Design review of a nanobody against a Pseudomonas DUF465 protein

The target was a DUF465 domain-containing protein from Pseudomonas.

Target sequence: MPVKHDLLADLKLNKEELAQHRSKDPRLHQLLDQYDNVDKEVLAAESALAADGPLRTLKERRLKVKKQIVERLRGL

Starting nanobody, numbered sequentially along the chain: QVQLVESGGGLVQPGGSLRLSCAASGFTGNFPALNWYRQVPGQGLEWVTSIYFSGSTFYADSVKGRFTVSRDNPKSTVSLQMNSLKPEDTGVYYCMAVTADGKLELHWGQGTQVTVSS

Backbone model:
Amino acid sequence: MPVKHDLLADLKLNKEELAQHRSKDPRLHQLLDQYDNVDKEVLAAESALAADGPLRTLKERRLKVKKQIVERLRGL
Amino acid sequence: QVQLVESGGGLVQPGGSLRLSCAASGFTGNFPALNWYRQVPGQGLEWVTSIYFSGSTFYADSVKGRFTVSRDNPKSTVSLQMNSLKPEDTGVYYCMAVTADGKLELHWGQGTQVTVSS
């Protein structure tokens, strides 16, 4: 999925480094699953011709989850 | 292959209630979204409500507070409870599911007629 590639670029990690973090940190594992799910929801909203409100809400949620992932990786 | 079947439509008086169901088959996972649309006579297709895998729900302003969408994931069924029905709610109601099993696909039901008339 191209979103996971974009996320890796934003995190400045390769796949193997992220997998190592994920295996050692159950909370990070949860956040990455949440990111995958909301990303699929954004794609579904874009495909469904929903009103702008649902799409905006889901994109904001995706961004919030991404910020939590970044904070977790930095030890915050 | 994914199949969607709507049910629960009918004739009801203004102020009445109906409960529509959309039953999905041929899909073993959870789809990211299921949507309800309606075709009102003399108008185009109108989005009514959406429910997402996470449980998030969204409603068109015209139905907020009167309609409630819900999902029973074990039964692969989505329900639309319609309360305080008005004549302008009359139309053919369609469910549409988005699947993301490799690629995005849209799947439509056959539609169910809702008529609100005295």

Every structure and every effect on binding described here came from computation rather than experiment.

The first step made Y52→N in the binder's CDR2 and L106→Y in its CDR3, after which it was predicted to bind far more weakly. Y52 had rested against target E41, A45 and L58, while L106 only grazed target S47. The variant could not be placed reliably, so blaming the lost aromatic ring was only an inference.

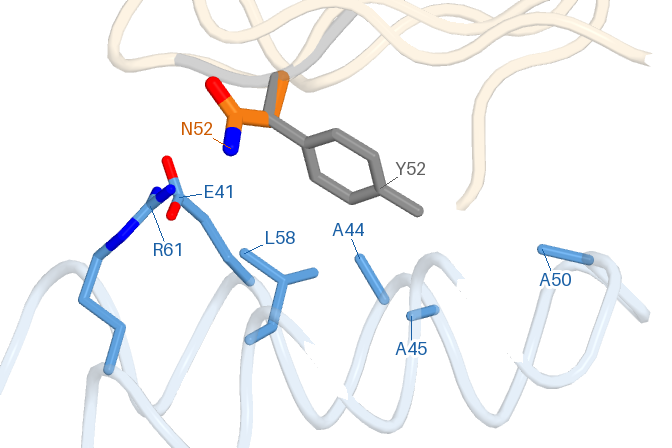
Y52→N laid onto the earlier pose, with the old side chain gray, the new one orange and target residues including E41, A45 and L58 blue. Dashes in these pictures mark polar contacts in a single prediction; a bond that most other predictions lack is treated as absent in the text.

In predicted binding, Y52→G with F53→Y was a large step backward from the running best, still the starting design. Glycine removed the side chain that covered target E41, A45 and L58, probably a greater disturbance than adding a hydroxyl to F53 beside target N37. Again, no dependable pose emerged.

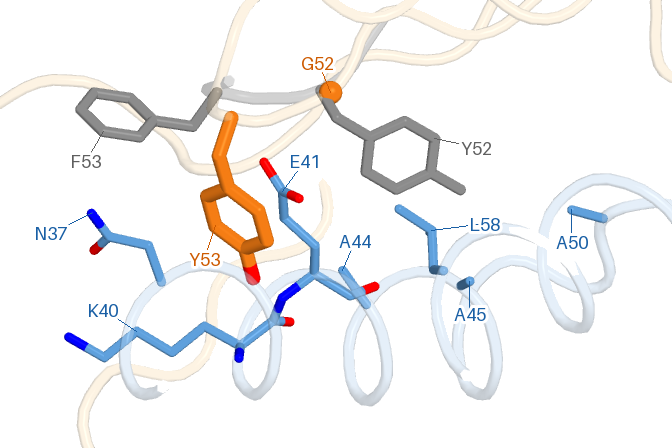
Y52→G and F53→Y laid onto the earlier pose, near target N37, E41, A45 and L58.

S56→L with A100→V appeared beneficial to modelled binding. Binder position 56 traded a hydrogen bond to target R61 for packing against that residue, whose long side chain offers nonpolar surface. V100 reached target K40, where alanine had made no lasting contact, and binder L104 settled against target S47. Either added hydrophobic group may have helped, and both were carried forward.

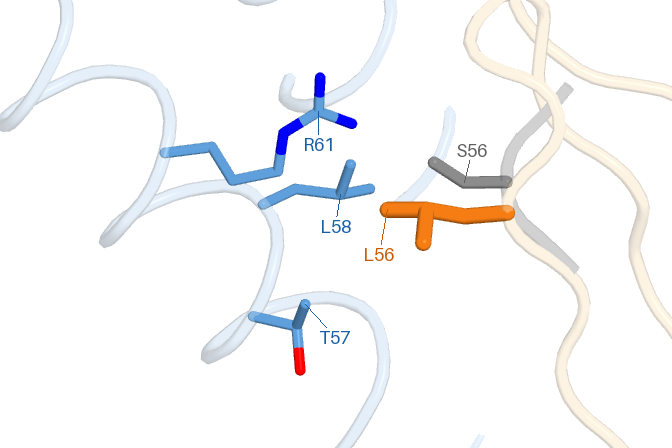
S56→L beside target T57, L58 and R61.

Following L34→M and F53→Q, the binder was expected to bind about as strongly as before. Position 34 in CDR1 did not engage the target with either side chain. Q53 gave up the ring's packing against target N37 and E41 but kept the backbone hydrogen bond to E41, suggesting that the ring was dispensable. The pair was not kept.

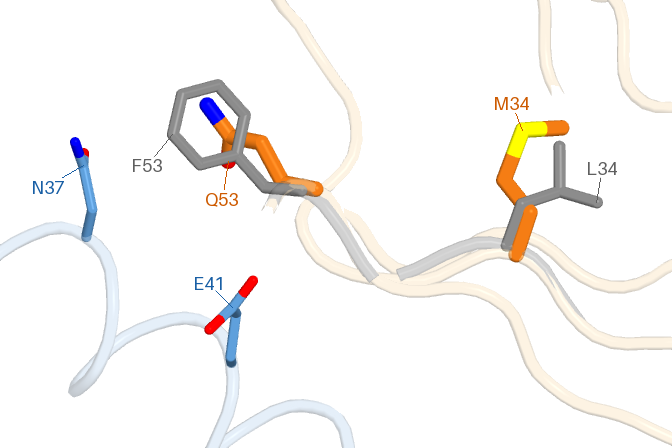
F53→Q and L34→M, shown with target N37 and E41.

In computed binding, the CDR3 mutations L104→P and L106→N improved on the running best. Where L106 had merely brushed target S47, asparagine hydrogen-bonded to both its side chain and its backbone, plausibly a better match for a polar site. P104 stayed against S47 but left target L43, which binder V100 picked up, and binder M96 gained contact with target A48. Both mutations were retained, their separate contributions unknown.

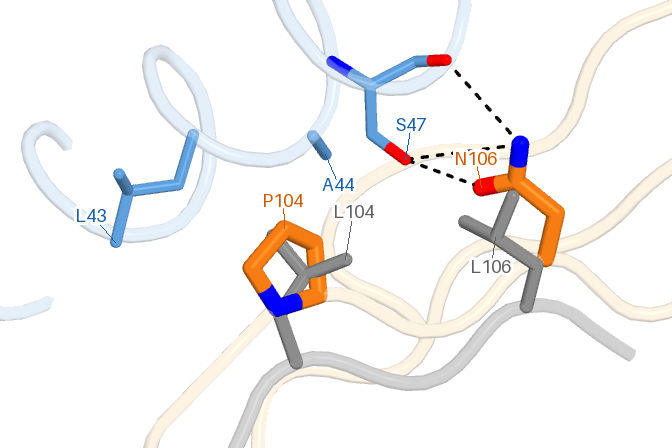
L104→P and L106→N beside target L43, A44 and S47.

L56→I with F58→R appeared detrimental to predicted binding. I56 lay against target P54 instead of R61, and R58 kept P54 but lost the phenylalanine's contact with target T57. A flexible, charged side chain may have covered this patch less well than a flat ring.

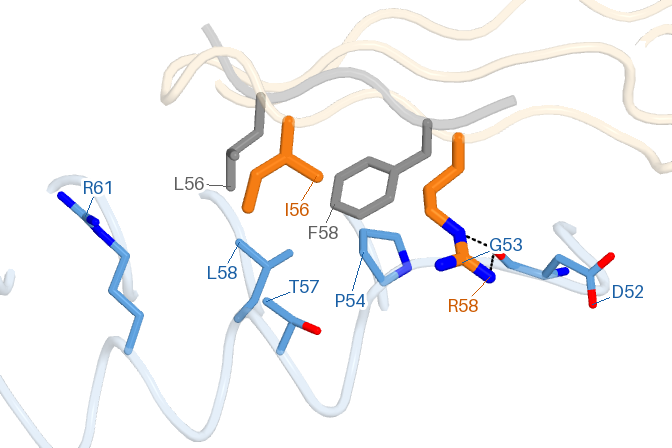
F58→R and L56→I near target P54, T57, L58 and R61.

Following F58→Q and P104→V, modelled binding was weaker. Q58 met target A51 and P54 but not T57, and V104 touched target L43 in place of S47. Binder L56 shifted from target R61 to P54 and L58, binder S54 hydrogen-bonded to R61, and binder M96 lost target A48. The new contacts apparently did not repay the losses.

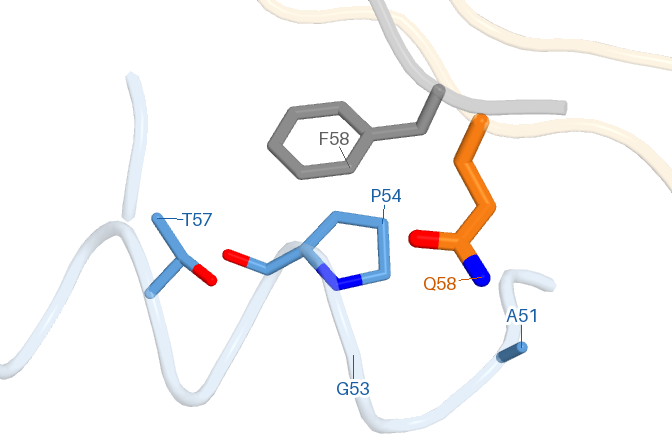
F58→Q near target A51, G53, P54 and T57.

In predicted affinity, F58→H with N106→L was a setback from the running best. H58 held target P54 without T57, and L106 could not replace the hydrogen bonds to target S47. Binder L56 also moved from target R61 to L58, while binder P104 gained target L43. Either mutation could have caused the decline.

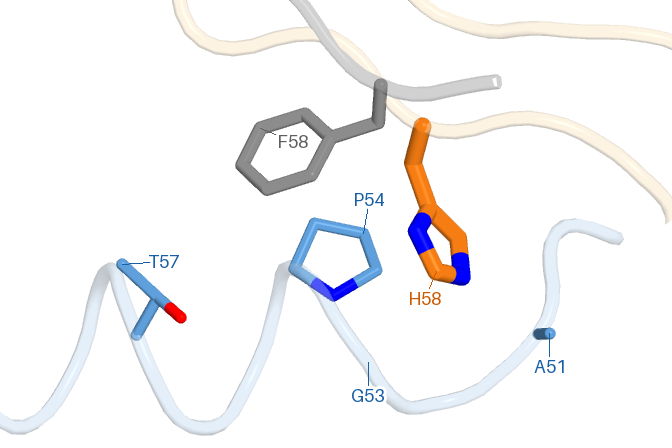
F58→H near target A51, G53, P54 and T57.

Y52→F with V100→T appeared harmful to computed binding. F52 still covered target E41, A45 and L58, so the contacts revealed no role for the missing hydroxyl. The more polar T100 kept target K40 but lost L43, and binder P104 came away from target S47. Looser CDR3 packing was one possible cause.

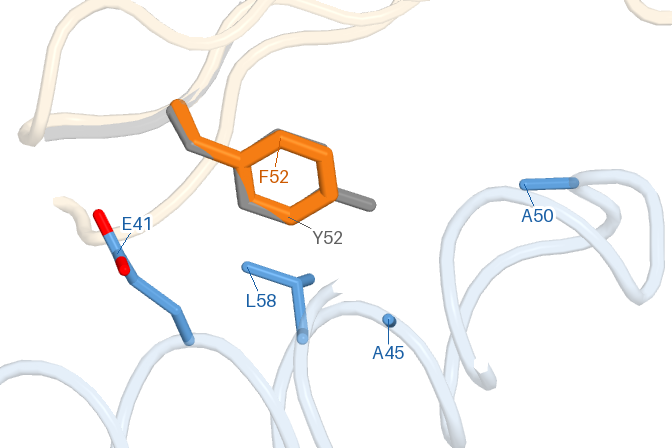
Y52→F among target E41, A45, A50 and L58.

After P32→V and L56→F, the binder was predicted to hold the target about as strongly as before. V32 in CDR1 extended proline's contact with target K40 to E41 and A44. F56 lay on target L58 rather than R61, and binder V100 lost target L43. Gains and losses may have cancelled, and the running best stood.

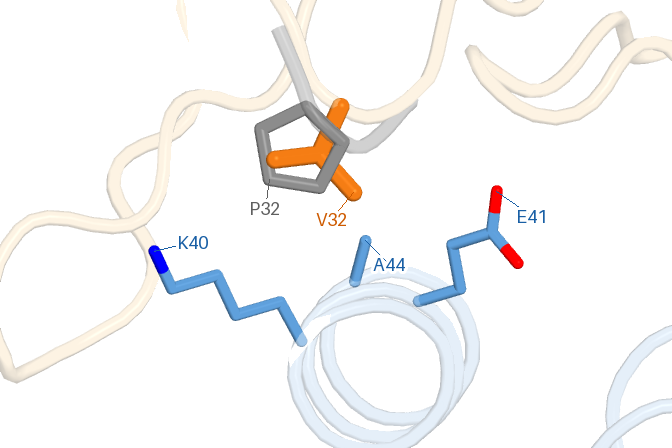
P32→V beside target K40, E41 and A44.

In modelled binding, F53→Y with F58→Y fell behind the running best. Y53 packed against target E41 instead of N37. Y58 touched target G53 and P54 and hydrogen-bonded to T57 rather than packing against it. Binder S54 and L56 gained contacts with target R61 and L58, respectively. These contacts did not readily explain the decline.

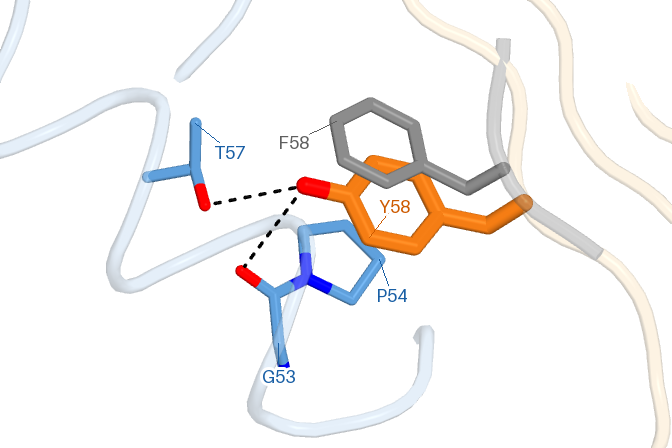
F58→Y beside target G53, P54 and T57.

S54→I with V100→I appeared detrimental to predicted binding. I54 packed against target E41 and R61 and kept the backbone hydrogen bond to E41, but lost the one made by serine's hydroxyl. I100 touched target K40 without L43. Depriving the carboxylate of a polar partner may have cost more than the added packing returned.

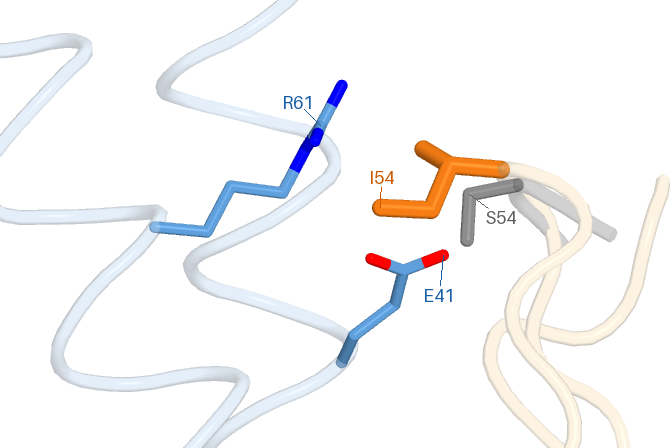
S54→I beside target E41 and R61.

Following S54→Y and N106→D, the binder was expected to bind far more weakly. Both mutations altered hydrogen-bonding residues, putting a bulky ring by target E41 and a carboxylate, which normally cannot donate a hydrogen bond, by target S47. Without a trustworthy pose, the cause remained uncertain.

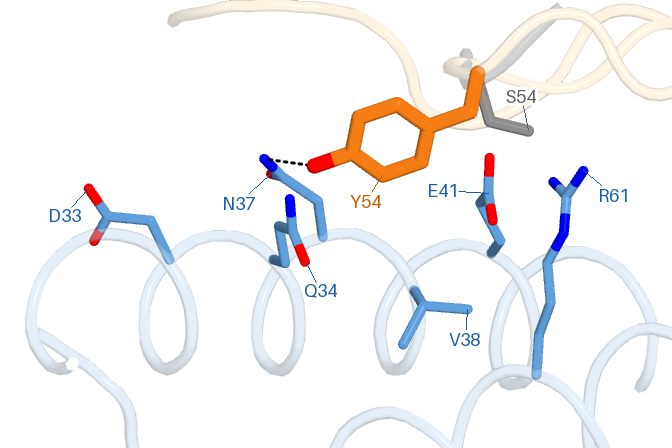
S54→Y laid onto the earlier pose, near target N37, V38, E41 and R61.

In computed binding, L56→G with V98→L was a large step backward. G56 made no stable contact, although binder S54 picked up a hydrogen bond to target R61. L98 spread from target A44 onto L43 and S47, just as binder V100 and P104 lost those residues. The larger side chain may have displaced its CDR3 neighbours.

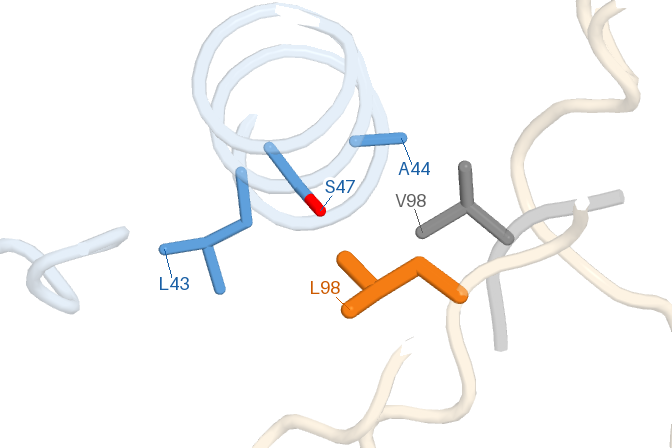
V98→L beside target L43, A44 and S47.

The CDR1 mutations A33→F and N35→Q appeared severely detrimental to predicted binding. The original residues had only skimmed target A44 and A48, respectively. Larger side chains may have found no room against the helix, but the variant's placement was too uncertain to confirm this.

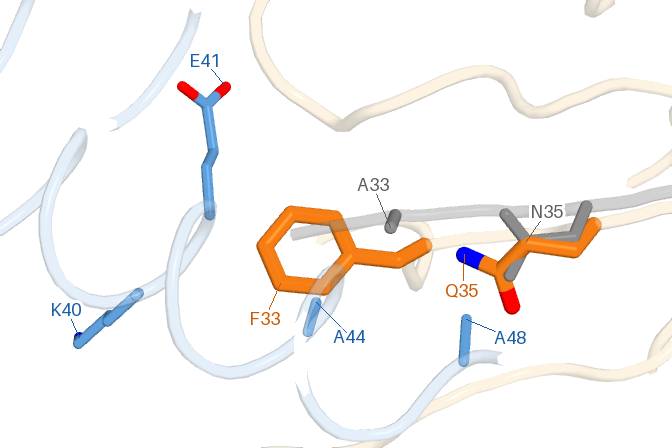
A33→F and N35→Q laid onto the earlier pose, near target K40, E41, A44 and A48.

Following P32→V and F53→Q, the binder was predicted to bind more strongly, and both were kept. V32 again spanned target K40, E41 and A44. Q53 lost target N37 and the backbone hydrogen bond to E41, which it now scarcely reached, and binder V100 lost target L43. Valine's broader packing was a plausible source of the gain, but each mutation had earlier been part of a neutral pair, so neither could be credited alone.

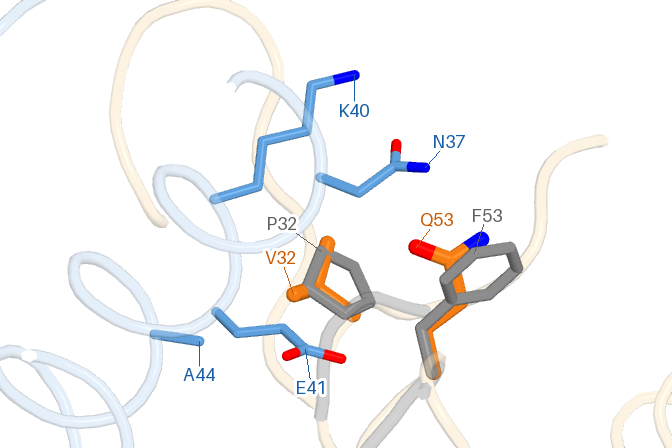
P32→V and F53→Q near target N37, K40, E41 and A44.

That design was the best overall, carrying P32→V, F53→Q, S56→L, A100→V, L104→P and L106→N. Its predicted binding was far better than that of the start, and its interface was modelled with moderate confidence.

Final sequence: QVQLVESGGGLVQPGGSLRLSCAASGFTGNFVALNWYRQVPGQGLEWVTSIYQSGLTFYADSVKGRFTVSRDNPKSTVSLQMNSLKPEDTGVYYCMAVTVDGKPENHWGQGTQVTVSS

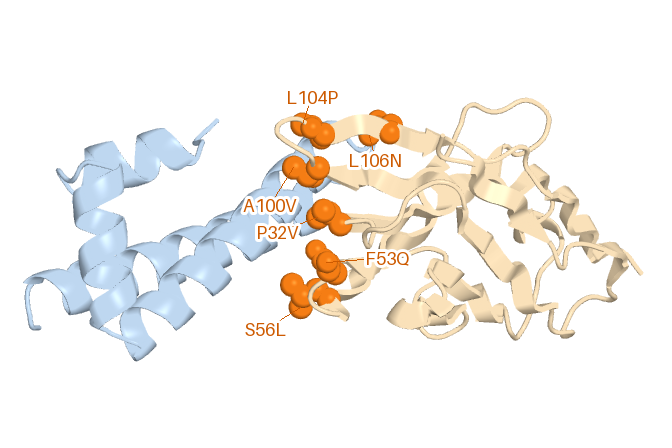
The final complex, with the target pale blue, the binder pale orange and side chains that differ from the start as orange spheres.

The predictions favored a binder that covered the target helix from K40 to S47 with compact side chains: V32 on target K40, E41 and A44, V98 on A44, V100 on K40 and P104 on S47. Larger groups held the adjoining surface, with binder Y52 on target E41, A45 and L58, phenylalanine at 58 on target P54 and T57, and leucine at 56 on target R61. Binder W47 and M96, never varied, covered the target loop around A48 to A51. The preferred polar partners were small and neutral, serine at 54 for target E41 and asparagine at 106 for target S47, while binder position 53 needed no ring.

The predictions disfavored variants that replaced binder Y52 or F58, even conservatively, altered S54 or N106, exchanged V100 for threonine or isoleucine, cut position 56 to glycine, or added bulk at 33, 35 or 98. Because every mutation came with a partner, these preferences remained inferences from pairs.